# Fitting a minibinder to the strands of cuticle protein CP14.6

The surface covered by this binder is a spread of beta strands, rich in tyrosine and phenylalanine and bordered by loops. It belongs to the chitin-binding R&R domain of cuticle protein CP14.6 from Manduca sexta. The starting design, an 82-residue minibinder, laid two helices and their neighbouring loops across it.

Target sequence: PQHYSYSVETSNGIAFSEEGALKNVGSENEANSVRGSYAYVGPDGVTYSVVYIADENGFQPQGAHLPVAA

Starting binder: SSKKKTKAQFYKFMEEFFGQLTEELFVDAIKAILEMMKQHGFSLSDAEKFFNDMIEKYKDTDPERAEAYREALEELKRLAAQ

Backbone model:
Amino acid sequence: PQHYSYSVETSNGIAFSEEGALKNVGSENEANSVRGSYAYVGPDGVTYSVVYIADENGFQPQGAHLPVAA
Amino acid sequence: SSKKKTKAQFYKFMEEFFGQLTEELFVDAIKAILEMMKQHGFSLSDAEKFFNDMIEKYKDTDPERAEAYREALEELKRLAAQ
Repeated sequence: PQHYSYSVETSNGIAFSEEGALKNVGSENEANSVRGSYAYVGPDGVTYSVVYIADENGFQPQGAHLPVAA
Repeated sequence: SSKKKTKAQFYKFMEEFFGQLTEELFVDAIKAILEMMKQHGFSLSDAEKFFNDMIEKYKDTDPERAEAYREALEELKRLAAQ
């Protein structure tokens, strides 16, 4: 299959979830991409999460520049 | 394969992730980092490059942060040896 996924968690609330998949399936623009998320506990004790894409344009966090308040 | 992160993408992931994480949790995160490395086939030396760069980056300006990165690298080496 042209898809993978995995997740991992620690007891301290740190977690990764990730999948690799084709985008634009069946088109001339079909390409692989990796996308996922991670979660962590900030210095304020609040859990934050970030989503990201990793593709030919590099690693592109979504919301990494804008802290996500709980 | 193109379904997986490149080494450069891994490096940037590490920069963003550890840049947001409290230093007290750096070591706790290493088990999860090792799992990501296994999924992508990255070597210990790929991760060592990142940690060594961060240690050097902060050793003079934020020694506590540099030490946190050093401790995280030591934990990675310890777990990888298991």

All structures and effects on binding described here were computed, and none was measured in a laboratory. Each round was compared with the reference, meaning the best design up to that point.

## Round 1: Ala32→Val and Glu35→Ala

Together, these substitutions in the second helix were predicted to stabilize the complex greatly. Val32 touched target Val8 and Phe16, as alanine had, but brought more nonpolar bulk. Position 35 lost its charge and moved its contact from target Val8 to Tyr6, while binder Asp28 gained hydrogen bonds to target Thr10 and the Asn12 backbone.

A closer fit on this hydrophobic patch is a plausible explanation, though neither substitution was tested alone. Both entered the reference.

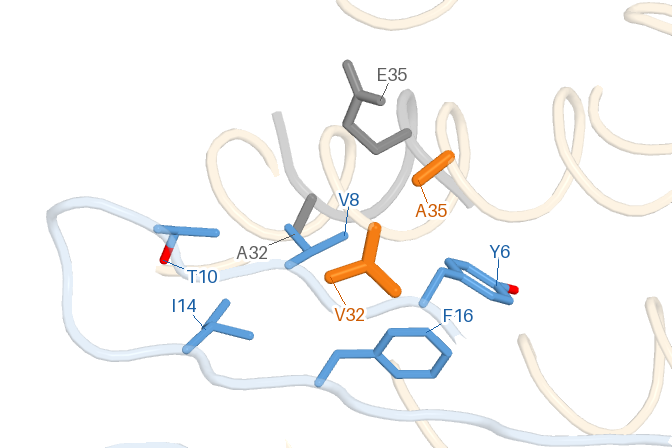
Ala32→Val and Glu35→Ala, with old side chains in gray, new ones in orange, and target residues including Tyr6, Val8 and Phe16 in blue. Here and below, any dashes link polar atoms that lie close in one sampled model; some don't hold up in repeat predictions, and the text doesn't count them.

## Round 2: Glu16→Asp

Shortening this acidic residue in the first helix left predicted stability about the same. Glutamate had rested against target Phe59 and Pro61, whereas aspartate reached only Phe59. New hydrogen bonds between the binder's N-terminus and target Asn32 brought no net advantage, and the reference kept Glu16.

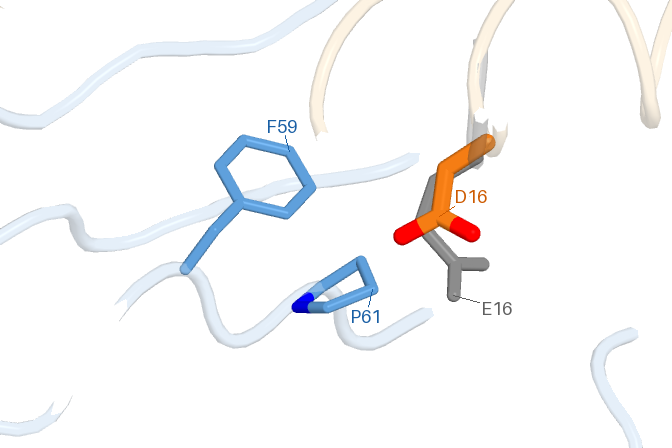
Glu16→Asp beside target Phe59 and Pro61.

## Round 3: Lys3→Val

Valine at this N-terminal loop position was predicted to stabilize the complex. In the reference, the lysine had no settled partner. Val3 nestled among target Gln2, Tyr4, Gly20, Ala21, Leu22 and Asn32. A compact hydrophobic group probably suits the tyrosine ring and nearby aliphatic side chains better than a long, charged one does. Val3 was carried forward.

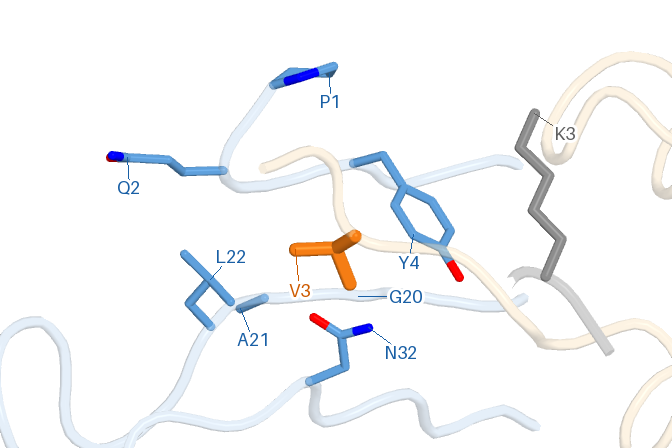
Lys3→Val near target Tyr4, Gly20, Ala21 and Leu22, with the old binder laid onto the new pose.

## Round 4: Lys5→Met and Glu16→Thr

This pair was predicted to stabilize the complex, and it became part of the reference. In the N-terminal loop, position 5 gave up a salt bridge with target Glu18 and instead lay against Val34, Tyr52 and Ala54. Thr16 preserved the contacts with target Phe59 and Pro61, and binder His40 gained a hydrogen bond to target Tyr4.

Covering nonpolar surface can be worth more than an exposed salt bridge, but the effects of the two substitutions cannot be separated here.

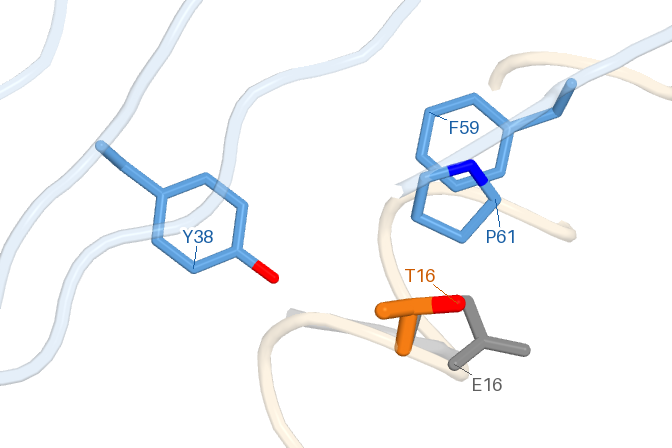
Glu16→Thr with target Tyr38, Phe59 and Pro61.

## Round 5: Lys12→Ala

Trimming this first-helix lysine made little difference to the predicted stability of the complex. Alanine still touched target Phe59, which suggests that the long chain and its charge were dispensable for that contact. The reference was unchanged.

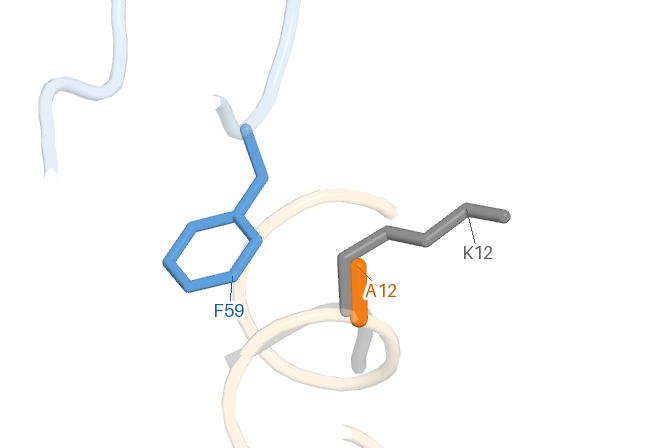
Lys12→Ala next to target Phe59.

## Round 6: Phe17→Ala and His40→Arg

With one substitution in each helix, this variant was predicted to destabilize the complex severely. Phe17 had covered target Ile14 and Tyr38, and His40 had hydrogen-bonded to target Tyr4 and Glu18. The altered binder could not be placed reliably, so its contacts are unknown. Removing the phenyl ring may have left a cavity, arginine may have fitted poorly, or both. The pair was dropped.

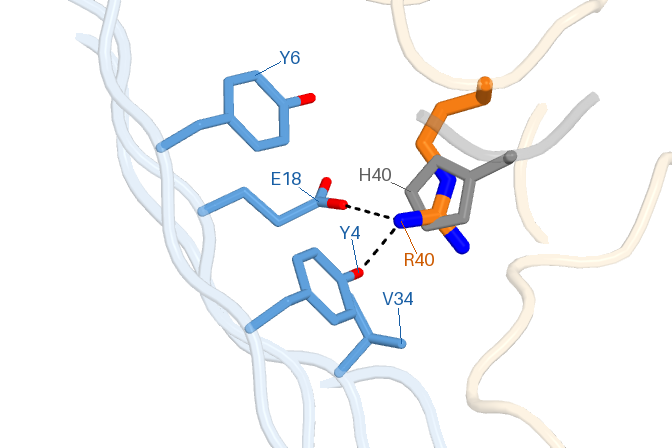
His40→Arg with target Tyr4, Tyr6, Glu18 and Val34.

## Round 7: Lys31→Leu and His40→Asp

These second-helix substitutions were predicted neither to stabilize nor to destabilize the complex appreciably. Leu31 settled against target Thr10, which lysine had only grazed. Asp40 exchanged histidine's hydrogen bonds for one to target Tyr6, while placing its negative charge near target Glu18.

Gains and losses may have cancelled. Histidine was evidently replaceable in this combination, but the reference stayed as it was.

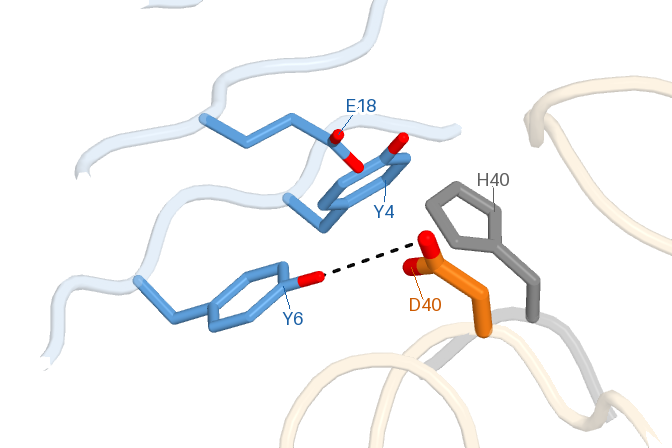
His40→Asp among target Tyr4, Tyr6 and Glu18.

## Round 8: Thr16→Phe

An aromatic ring at binder position 16 left the complex about as stable as before in the prediction. It added target Val50 and Leu66 to the existing contacts with Phe59 and Pro61. Nearby, however, binder Phe17 lost touch with target Ile14, and binder Gln20 lost its hydrogen bond to target Tyr38. The wider reach may have come at its neighbours' expense, and Thr16 was retained.

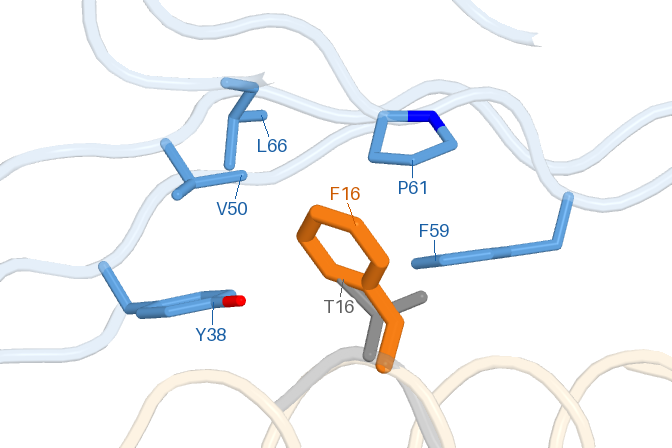
Thr16→Phe with target Val50, Phe59, Pro61 and Leu66.

## Round 9: Phe13→Trp and Leu25→Tyr

Enlarging both residues was predicted to destabilize the complex. In the first helix, Trp13 met the same aromatic cluster as phenylalanine: target Phe16, Tyr38, Tyr52 and Phe59. In the second, Tyr25 leaned on target Asn12, where leucine had made only glancing contact.

The contacts do not clearly explain the loss or show which substitution caused it. Neither was kept.

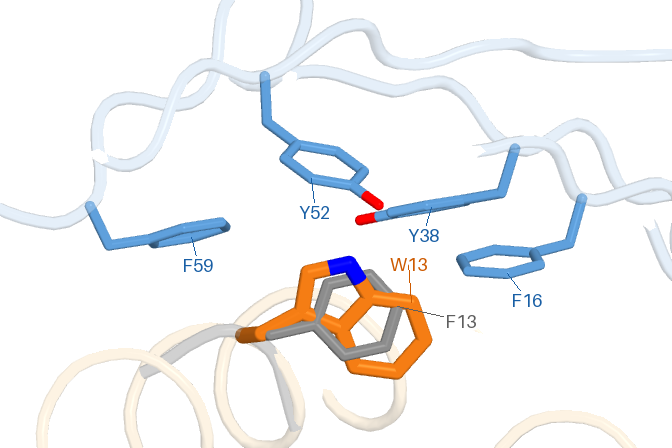
Phe13→Trp among target Phe16, Tyr38, Tyr52 and Phe59.

## Round 10: Val32→Tyr

A large destabilization of the complex was predicted for this substitution. Tyrosine kept valine's contacts with target Val8 and Phe16, reached Ile14, and hydrogen-bonded to Thr10, Asn12 and the Ile14 backbone. Meanwhile, binder Asp28 lost its hydrogen bonds to target Thr10 and the Ser11 backbone.

The bulky ring appears to have displaced a useful polar interaction one helical turn away, a reminder that a residue's own contacts can mislead. Val32 stayed.

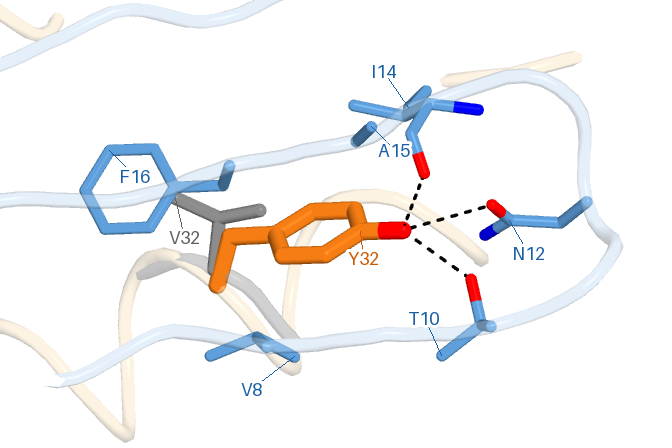
Val32→Tyr beside target Val8, Thr10, Asn12, Ile14 and Phe16.

## Round 11: Val3→Phe

Phenylalanine in the N-terminal loop was predicted to destabilize the complex. It retained most of valine's partners but lost target Ala21, and binder His40 no longer touched or hydrogen-bonded to target Tyr4. Taken with the earlier lysine, this suggests that the site prefers a side chain that is both nonpolar and small. The reference kept Val3.

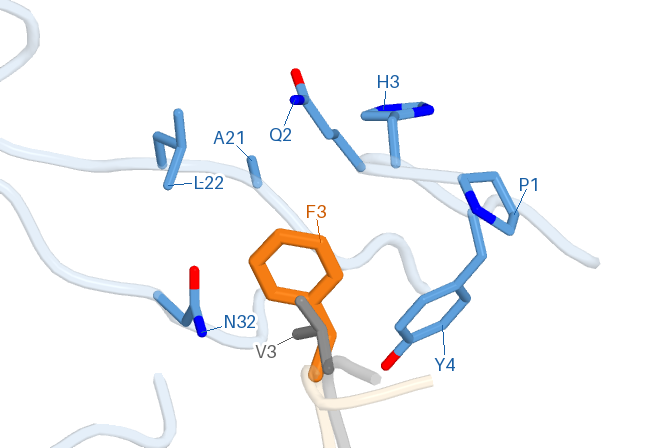
Val3→Phe near target Gln2, Tyr4, Ala21, Leu22 and Asn32.

## Round 12: Thr22→Pro

Placing proline in the loop between the helices was predicted to stabilize the complex. Threonine had touched target Pro43, and proline reached Tyr40 as well. Binder Leu25 gained contact with target Ile14, while binder Gln20 lost its hydrogen bond to target Tyr38 and met His65.

Proline often sits well against aromatic rings, and its restricted backbone may also have steadied the turn. Pro22 joined the reference.

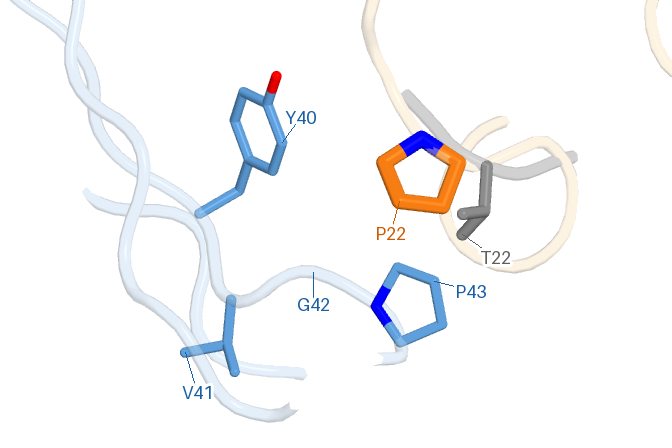
Thr22→Pro alongside target Tyr40, Val41, Gly42 and Pro43.

## Round 13: Phe17→Val and Leu25→Tyr

This combination was predicted to destabilize the complex and was set aside. Val17 still touched target Tyr38 but fell short of Ile14. Tyr25 kept leucine's contacts with target Ile14 and Tyr40, adding Asn12 and a hydrogen bond to the Val41 backbone.

Shrinking Phe17 had also accompanied a loss in round 6, as had Tyr25 in round 9, so either could be responsible.

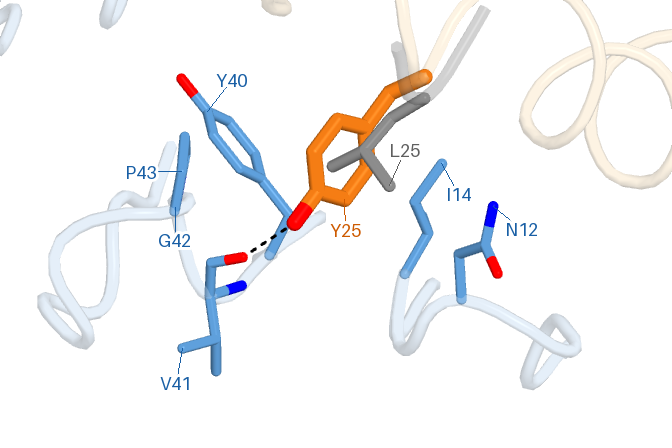
Leu25→Tyr with target Asn12, Ile14, Tyr40 and Val41.

## Round 14: Met36→Ile

Predicted stability held roughly level with isoleucine at this second-helix position. Both side chains rested on target Phe16, so the ring seems to accept either a flexible or a branched hydrophobic partner. Met36 remained in the reference.

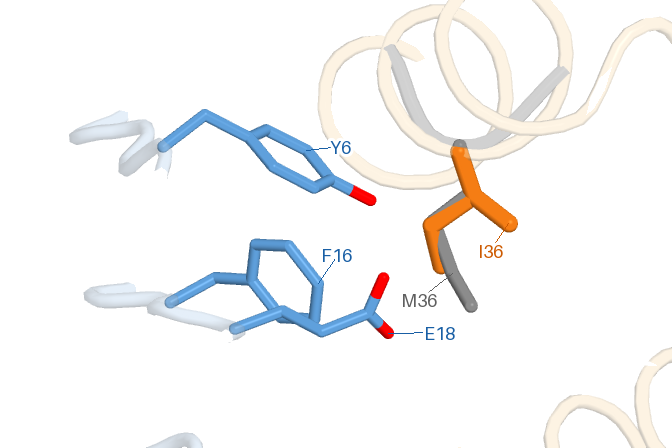
Met36→Ile near target Tyr6, Phe16 and Glu18.

## Round 15: Lys4→Asn and Ala35→Phe

The prediction for this pair was essentially neutral. Loop position 4 only brushed target Asn32 and Val34 with either side chain. Phe35 kept the contact with target Tyr6 and extended to Val8, but binder Val32 lost its own contact there. One residue may simply have taken over surface from another, and neither substitution was adopted.

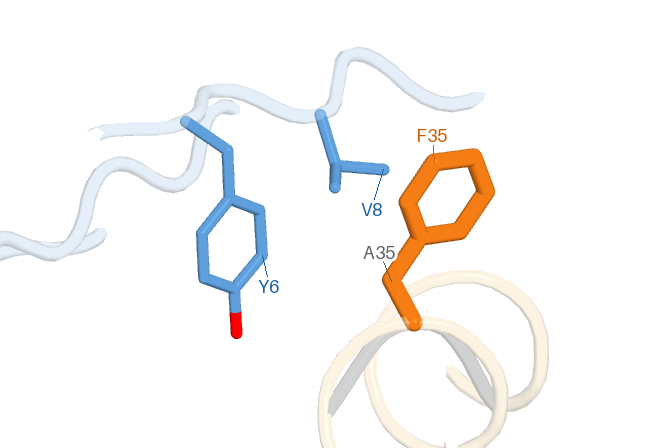
Ala35→Phe beside target Tyr6 and Val8.

## The best design

The reference from round 12 was the best overall, with a complex predicted to be far more stable than the starting one. It carried Lys3→Val, Lys5→Met, Glu16→Thr, Thr22→Pro, Ala32→Val and Glu35→Ala.

Final binder: SSVKMTKAQFYKFMETFFGQLPEELFVDAIKVILAMMKQHGFSLSDAEKFFNDMIEKYKDTDPERAEAYREALEELKRLAAQ

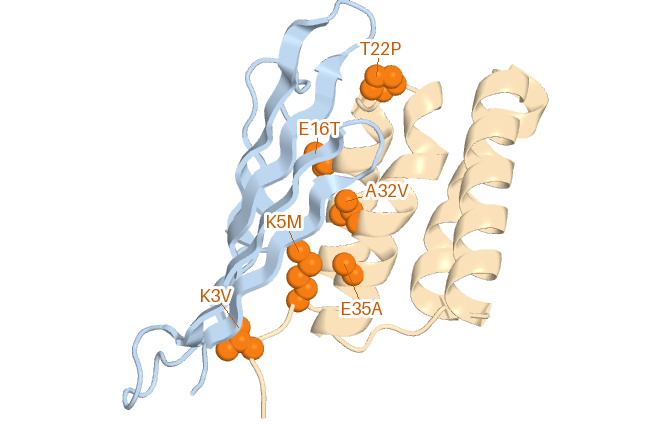
The whole final complex, with the target in pale blue, the binder in pale orange, and side chains that differ from the start as orange spheres.

## What this target wants from a binder

The predictions favor hydrophobic side chains sized to their sites. In the best design, binder Phe13 occupied the target's aromatic cluster, Phe17 covered target Ile14 and Tyr38, and Val32 and Met36 lay against target Phe16. Around that core, they favor a compact valine at binder position 3 and a proline at 22. Met5, Val32 and Ala35 fit the same nonpolar pattern, although each arrived as part of a pair.

Polar contacts came from binder Asp28 at target Thr10 to Asn12, Gln9 at the target Asp55 backbone, and His40 at target Tyr4 and Glu18. Binder positions 12, 16 and 36 tolerated the single substitutions tried.

The predictions argue against lysine or phenylalanine at position 3 and, strongly, against tyrosine at 32. Shrinking Phe17, enlarging Phe13 and placing tyrosine at 25 also look risky, though that evidence came only from paired substitutions. Any added bulk should leave the neighbouring contacts intact.